A loop glutamate, just ahead of a pair of cysteines, was the most distinctive residue of this site, because both chains of the starting antibody converged on it. The target was a glutaredoxin domain-containing protein from Flavobacteriaceae, and the binder was an antibody Fv. All structures and outcomes here were computed rather than measured, with each effect judged by comparing predicted interfaces.

Target sequence: MKKSTAIILFLMLCLGQQLSAQQNQSKTTPVSEKKVMIVYGSDECHHCTDTKKYLKENNIEFVFYDIDKNQEALKEMLFKLKNANISLNNLSIPVIDKQGVIFTNDIPFEAFLKKLN

Starting Fv: VH: QVQLVQSGAEVKKPGASVKVSCKASGYLFDAYNMHWVRQAPGQGLEWVGWISLLNGETFYAQKFRGRVTMTRDTSISTAYMELSRLRSDDTAVYYCARNLHFSTSPHSSFGPWGRGTLVTVSS VL: QAVLTQPPSVSGAPGQRVTISCTGSSSNSVNLDYLHWYQQLPGTAPKLLIYEAKYRLSGVPDRFSGSKSGTSASLAITGLQAEDEADYYCQSFDSSLDEYVFGGGTQLTVL

Predicted structure:
Amino acid sequence: MKKSTAIILFLMLCLGQQLSAQQNQSKTTPVSEKKVMIVYGSDECHHCTDTKKYLKENNIEFVFYDIDKNQEALKEMLFKLKNANISLNNLSIPVIDKQGVIFTNDIPFEAFLKKLN
Amino acid sequence: QVQLVQSGAEVKKPGASVKVSCKASGYLFDAYNMHWVRQAPGQGLEWVGWISLLNGETFYAQKFRGRVTMTRDTSISTAYMELSRLRSDDTAVYYCARNLHFSTSPHSSFGPWGRGTLVTVSS
Amino acid sequence: QAVLTQPPSVSGAPGQRVTISCTGSSSNSVNLDYLHWYQQLPGTAPKLLIYEAKYRLSGVPDRFSGSKSGTSASLAITGLQAEDEADYYCQSFDSSLDEYVFGGGTQLTVL
């Protein structure tokens, strides 16, 4: 199997494992757990850097992953997009994980930024 | 470090074919488009085409359709460009270059670049 | 007919400002928001300087800048230095051809 096939197979295996974990996960999720927003993007992408600037200026906690430099972050982003049924055709970065809600930069950028609040 | 290492210089006769390789390291090879760009001696840059390493889709500039084939071998992180029925005006340095960042948009810039492969076509 | 037109050469003395233009052809087929600039030093591969008309790639000195107006984009170099002597190319995507296109290149000479 080629690397492309291995990536697709890896994503399918991760989806299967995630579904099994989801079936085992009960409604007793810890109440005090907080997830910071995750931003997947690139330092060479102006909407990504503007997104970071917006989050900092509005005092919104986040973790940024540069997917061009961090292969595991890229794989993680692709897995989340597939799991959320978001097409990779004409995909625009940044991609946001807001406490499990996955969305992309696919609307006018000012409206996209308002979704981060 | 992202690196694109290209195969060595080639000397070919008119009518032959050449296959140039571009081995990638330092990034998730399967996720990015690879572009091929050539530059004849003393001339400007000319885009040849791209291959999507995610799904293998290719698109070639009209000038090269019917003579160029782009392929990849994901098991060794390598892209290939083959040009057939060579003419003397195919003499050029052939570069591979990656999309700057992960994107499926057609508006990409290119970087990093390989160091180029000189292909000389002479009788 | 060239899709992106650049002057074949420009020159300047050290410390001066020079500009290099890149003009789209008659068809409005290139979106200048997605025009990029490359430097090619003698004997080397091109290197990206400016992406999407005006954003500097990391590590590019701030004396390099890009702008656009109407059907034309410009690369400006201030505080010109000897090592800036190179060929400069603009590049975009032509929607009528469905092809990536480069300008013809501009040779910058530092006097």

HC and LC mark the binder's heavy and light chains, each numbered sequentially rather than by an antibody scheme. Residues without a prefix belong to the target. Each mutant was made from the best design so far, called the parent sequence, and compared with it.

In the starting model, that glutamate, E44, was surrounded by HC L100, LC Y51, LC L57 and LC S58, while LC E52 and LC Y55 engaged nearby H46. HC F102 in CDR-H3 lay in a hydrophobic patch formed by I67, L74, M77, L78 and L91. From CDR-H1, HC L28 rested on L74 and K75, and HC Y32 hydrogen bonded to D68.

With HC S105->D in place, predicted binding stayed about level. The CDR-H3 serine had only grazed N90, whereas the aspartate formed a hydrogen bond to S92. Elsewhere, the backbone of HC G26 picked up a hydrogen bond to Q71, and LC S58 lost one to E44. These changes may have offset each other, and an exposed hydrogen bond often earns little because it replaces one to water. The replacement was not kept.

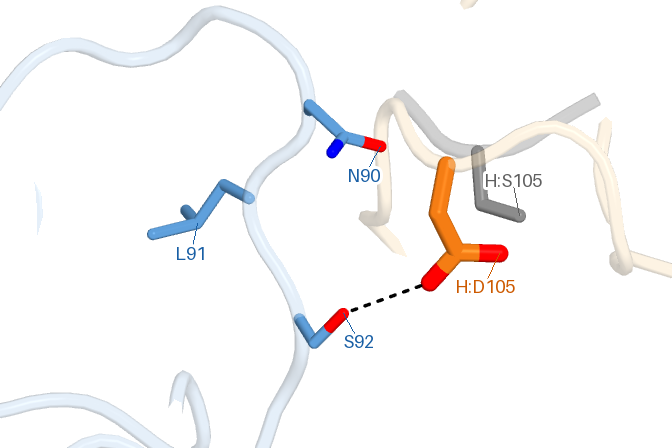
HC S105->D is shown with the old side chain in gray, the new one in orange and target residues N90, L91 and S92 in blue. These views use one predicted model apiece and draw its polar contacts as dashes; a bond that most other predictions lack is treated as absent in the text.

The pair HC D30->E and HC T104->Q was likely, relative to the parent sequence, neutral for predicted binding. HC D30 in CDR-H1 had brushed I7, and the glutamate found no lasting partner. HC T104 had hydrogen bonded to the backbone of L88, N90 and L91, a loop that the longer glutamine only skimmed. The contacts did not explain why losing those bonds cost so little. The parent sequence stayed as it was.

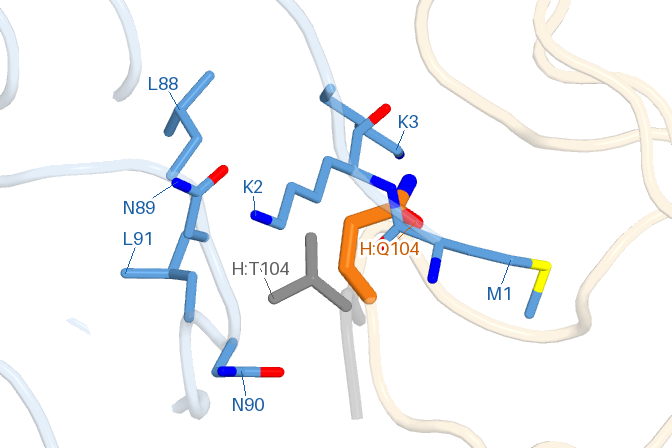
HC T104->Q is shown with target residues M1 to K3 and L88 to L91.

Introduced into the parent sequence, HC F29->D produced a loss in predicted binding. The phenylalanine had no stable contact with the target, and the aspartate came only marginally against L74. However, the pose shifted: HC L28 came off K75 and HC Y32 came off L74, while HC Y27 settled on Q71. A phenylalanine here commonly points inward and supports CDR-H1, so a charge probably disturbed the loop that presented those neighbours. The mutant was dropped.

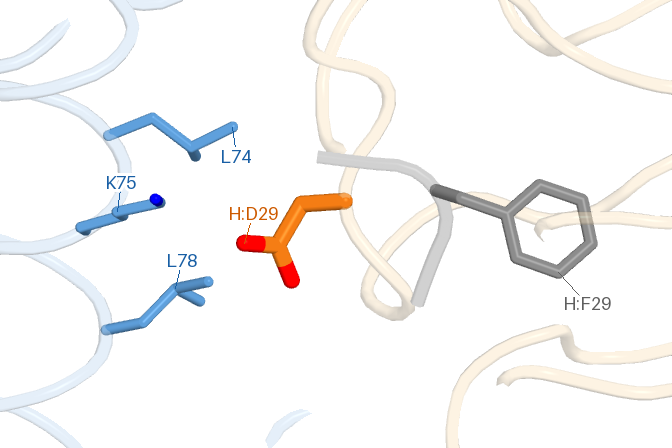
HC F29->D is shown near target L74, K75 and L78, with the old binder laid onto the new pose.

The model said that HC H101->Y together with LC Y100->D strengthened the interface. The histidine in CDR-H3 had leaned only on I93, while the tyrosine kept that contact and extended to S42, E44 and C45. The pose moved, and HC L28 gained packing against Q71. LC position 100, in CDR-L3, had no persistent target contact before or after. A larger ring bridging two target loops was the plausible explanation, although this mutant could not separate the replacements. Both entered the parent sequence.

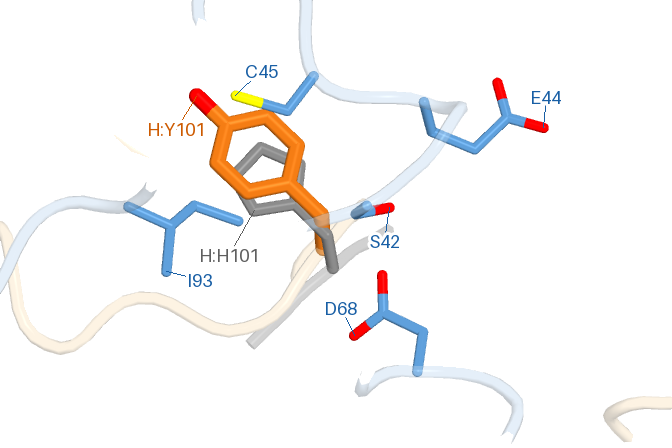
HC H101->Y is shown among target residues S42, E44, C45, D68 and I93.

Bearing HC Y101->R, the binder was predicted to bind less strongly. Arginine still lay against S42 and C45 and hydrogen bonded to the E44 backbone, but it gave up the tyrosine's packing on E44 and I93. New contacts from HC F102 to L78 and from LC Y51 to C45 did not make up the difference. A flexible, charged side chain seemed a poorer partner for nonpolar I93 than a ring, and the tyrosine stayed.

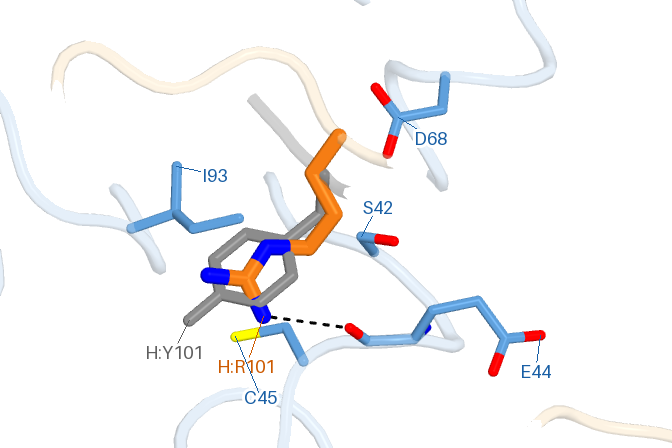
HC Y101->R is shown with target S42, E44, C45, D68 and I93.

With HC S105->T in place, predicted binding rose. Serine had hovered at the edge of N90, L91 and S92, whereas threonine packed against N90. Threonine keeps the hydroxyl and adds a methyl group on a branched carbon, so it probably filled a small gap beside this loop. That snugger fit apparently offered more than the aspartate's hydrogen bond had. The replacement was carried forward.

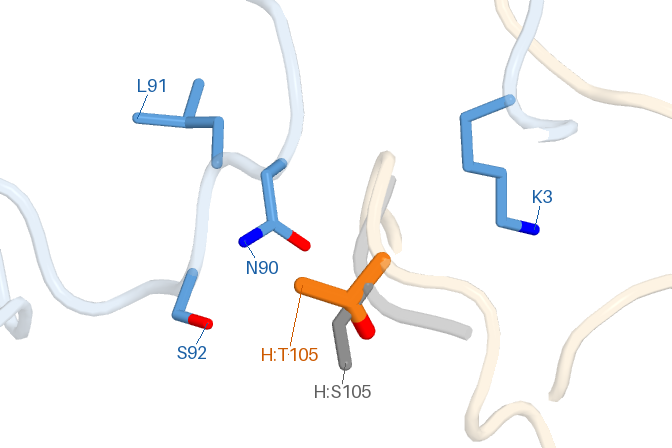
HC S105->T is shown beside target K3, N90, L91 and S92.

HC N99->P was likely beneficial for binding, judging by its prediction against the parent sequence. Neither residue made a sustained contact with the target, so the effect appeared indirect. HC A31 gained packing on L74 and HC S103 gained a hydrogen bond to the L91 backbone, while LC E52 lost its packing on H46. Proline restricts the backbone, and near the base of CDR-H3 it may have favored a loop shape that suited the site. It joined the parent sequence.

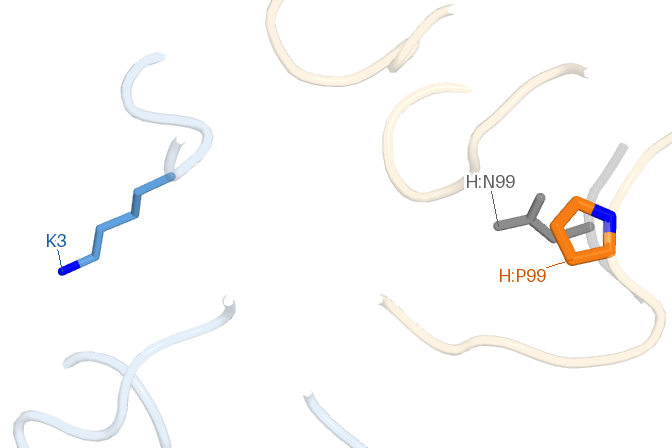
HC N99->P is shown with target residue K3.

Introduced together, HC L100->R and HC F102->Y produced a large loss in predicted binding. Leucine had simply packed against E44, and arginine added a salt bridge and a hydrogen bond to that residue's backbone. The tyrosine reproduced the phenylalanine's contacts with I67, L74, M77 and L91, along with the backbone hydrogen bond to D68. Elsewhere, HC Y101 gained contact with E44 and HC A31 left L74. These contacts did not account for so large a drop. Confining a bulky charged group may have been costly, but this mutant alone could not assign the blame, and it was discarded.

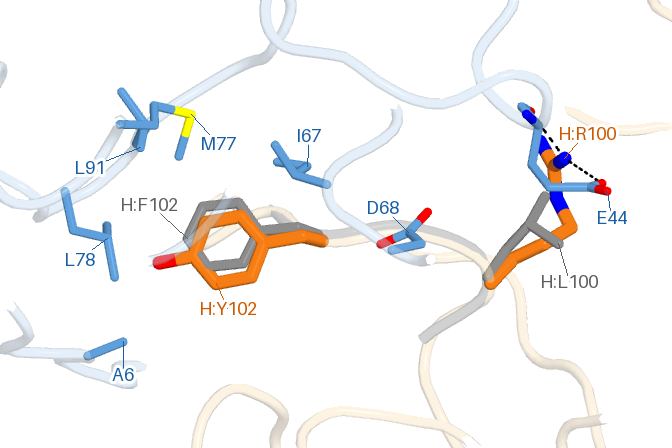
HC L100->R and HC F102->Y are shown with target residues including E44, I67, D68, M77, L78 and L91.

According to the model, LC Y51->K left the interface about as strong as before. This framework tyrosine had hydrogen bonded to the backbone of E44 and H46 and rested against H46. Lysine kept the E44 backbone bond and exchanged the H46 contacts for a salt bridge to E44, while HC Y101 gained packing on that glutamate. It looked like an even trade of ring packing for charge pairing, and the parent sequence retained tyrosine.

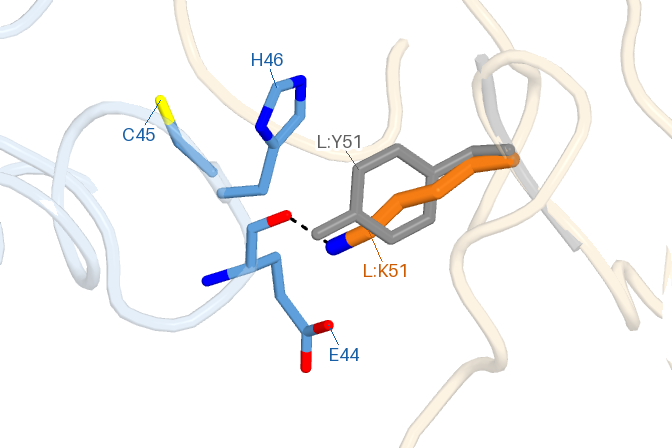
LC Y51->K is shown next to target E44, C45 and H46.

Bearing HC S103->L, the binder was expected to hold the target less strongly. The CDR-H3 serine had hydrogen bonded to the L91 backbone, and leucine made only glancing contact with that residue. A leucine side chain cannot satisfy a backbone polar group, and its extra bulk apparently found nothing useful to pack against. Serine was retained.

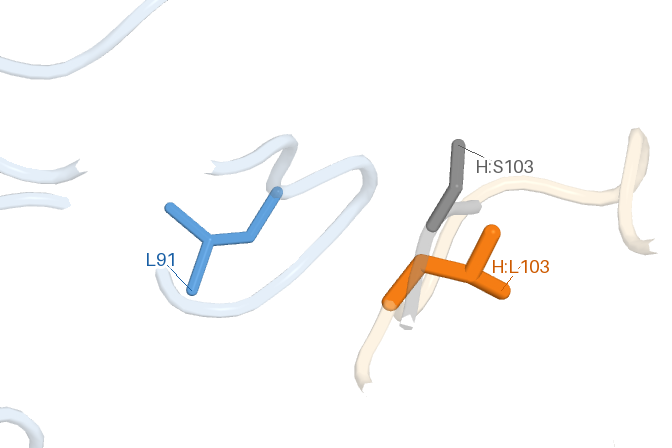
HC S103->L is shown beside target L91.

With HC Y101->K in place, predicted binding fell sharply. In this parent sequence the tyrosine sat against C45 and I93, whereas lysine passed loosely by S42, E44, C45, D68 and I93. The light chain's contacts also rearranged, with LC Y51 leaving H46 in favor of E44 and C45, and LC Y55 hydrogen bonding to H46. As with arginine, nearby acidic residues yielded no salt bridge, which suggested that this position rewarded a broad packing surface more than a positive charge. The mutant was rejected.

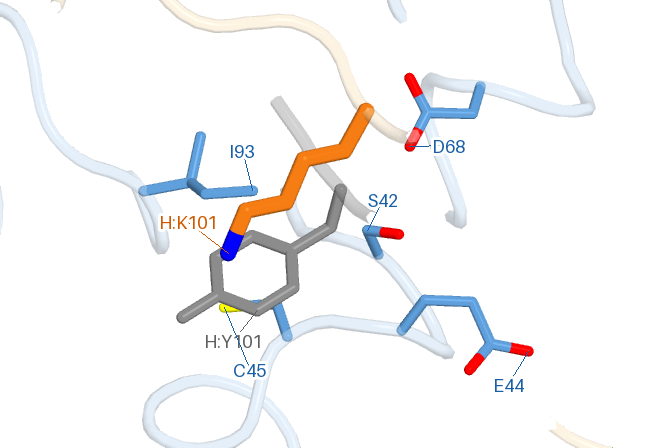
HC Y101->K is shown among target S42, E44, C45, D68 and I93.

The combination of HC L100->N and HC F102->Y was likely, relative to the parent sequence, beneficial for modelled binding. Asparagine gave up the leucine's packing on E44 and only lightly touched E44 and D68. Tyrosine again preserved the hydrophobic contacts and the backbone bond to D68. HC T104 gained a backbone-to-backbone hydrogen bond with N90, while HC S103 lost its bond to L91.

The earlier double mutant had the same parent sequence and the same tyrosine, so the gulf between the two came down to arginine versus asparagine at HC position 100. A small neutral residue perhaps let the loop settle more comfortably. Neither replacement was tested alone, so the gain belonged to the pair, and both were kept.

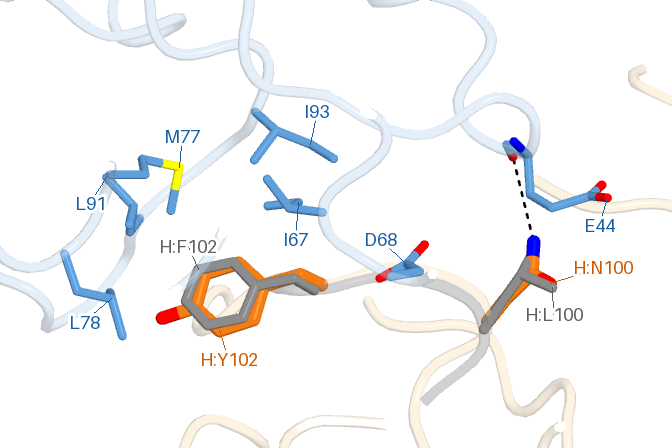
HC L100->N and HC F102->Y are shown with target E44, I67, D68, M77, L78, L91 and I93.

Introduced into the parent sequence, HC Y101->G produced a large loss in computed binding. Removing the side chain erased the packing on S42, C45 and I93 and left only a faint contact with D68. LC Y51 gained packing on E44, to little avail. Glycine presumably left a hollow and may also have loosened CDR-H3, so the tyrosine remained.

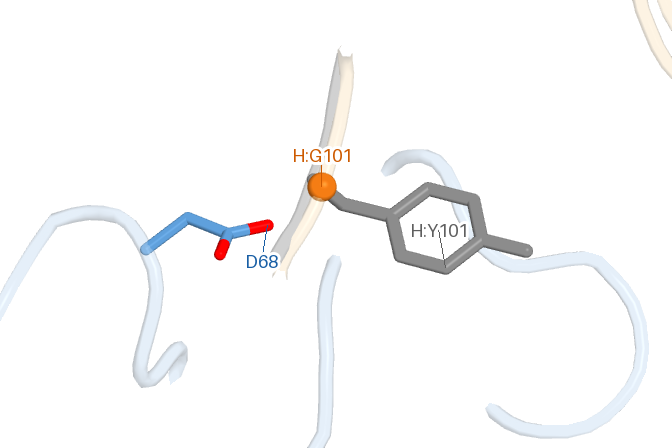
HC Y101->G is shown near target D68, with the old binder superimposed on the new pose.

The model said that HC Y32->H greatly weakened the interface. The CDR-H1 tyrosine had hydrogen bonded to D68 while lying against L74, but the shorter histidine lost the bond and scarcely reached L74. The pose shifted, taking HC A31 from L74 to L78, HC Y101 off C45 and onto L91, and HC Y102 off I67. A new salt bridge between HC R98 and D68 did not rescue it. The tyrosine's reach and hydroxyl probably helped keep both heavy-chain loops in register, and it was left in place.

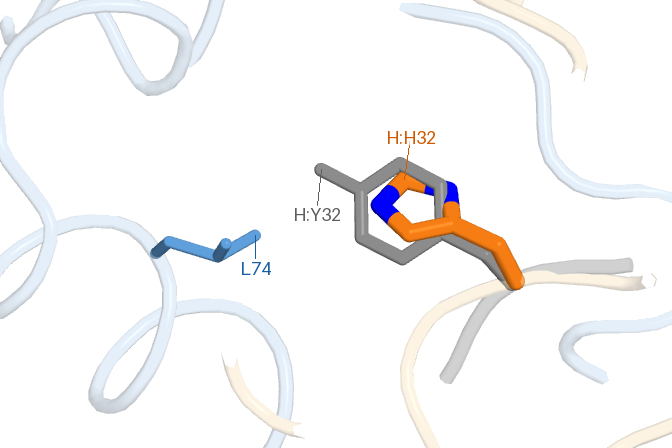
HC Y32->H is shown near target L74, with the old binder laid onto the new pose.

The best design overall carried HC N99->P, HC L100->N, HC H101->Y, HC F102->Y, HC S105->T and LC Y100->D. It was predicted to bind far better than the starting Fv, and its interface was modelled with confidence.

Final Fv: VH: QVQLVQSGAEVKKPGASVKVSCKASGYLFDAYNMHWVRQAPGQGLEWVGWISLLNGETFYAQKFRGRVTMTRDTSISTAYMELSRLRSDDTAVYYCARPNYYSTTPHSSFGPWGRGTLVTVSS VL: QAVLTQPPSVSGAPGQRVTISCTGSSSNSVNLDYLHWYQQLPGTAPKLLIYEAKYRLSGVPDRFSGSKSGTSASLAITGLQAEDEADYYCQSFDSSLDEDVFGGGTQLTVL

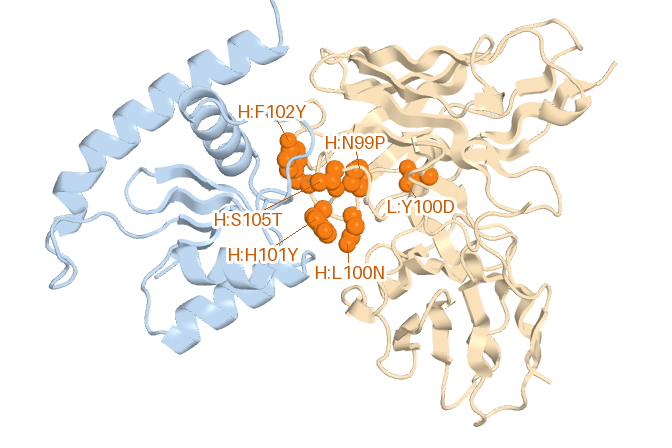
The whole final complex is shown with the target in pale blue, the binder in pale orange and the side chains that differ from the start as orange spheres.

For this target, the predictions favored an interface built around heavy-chain aromatics: HC Y101 across S42, C45 and I93, a ring at HC position 102 against I67, L74, M77 and L91, and HC Y32 linking D68 with L74. Along the loop from L88 to S92 they favored small hydroxyl-bearing residues, particularly HC S103 and HC T105. HC T104 bonded to that loop's backbone, although glutamine was tolerated there in a double mutant. Behind the contacts, they preferred HC F29 and HC P99, probably for loop shape, and HC N100 in company with HC Y102. The light chain covered E44 and H46, with tyrosine and lysine serving about equally at LC position 51.

The predictions argued against a basic residue or glycine at HC position 101, histidine at HC 32, aspartate at HC 29, leucine at HC 103 and, at least alongside HC Y102, arginine at HC 100. E44 and D68 might seem to invite positive charges, but no mutant that gained a salt bridge to either improved predicted binding.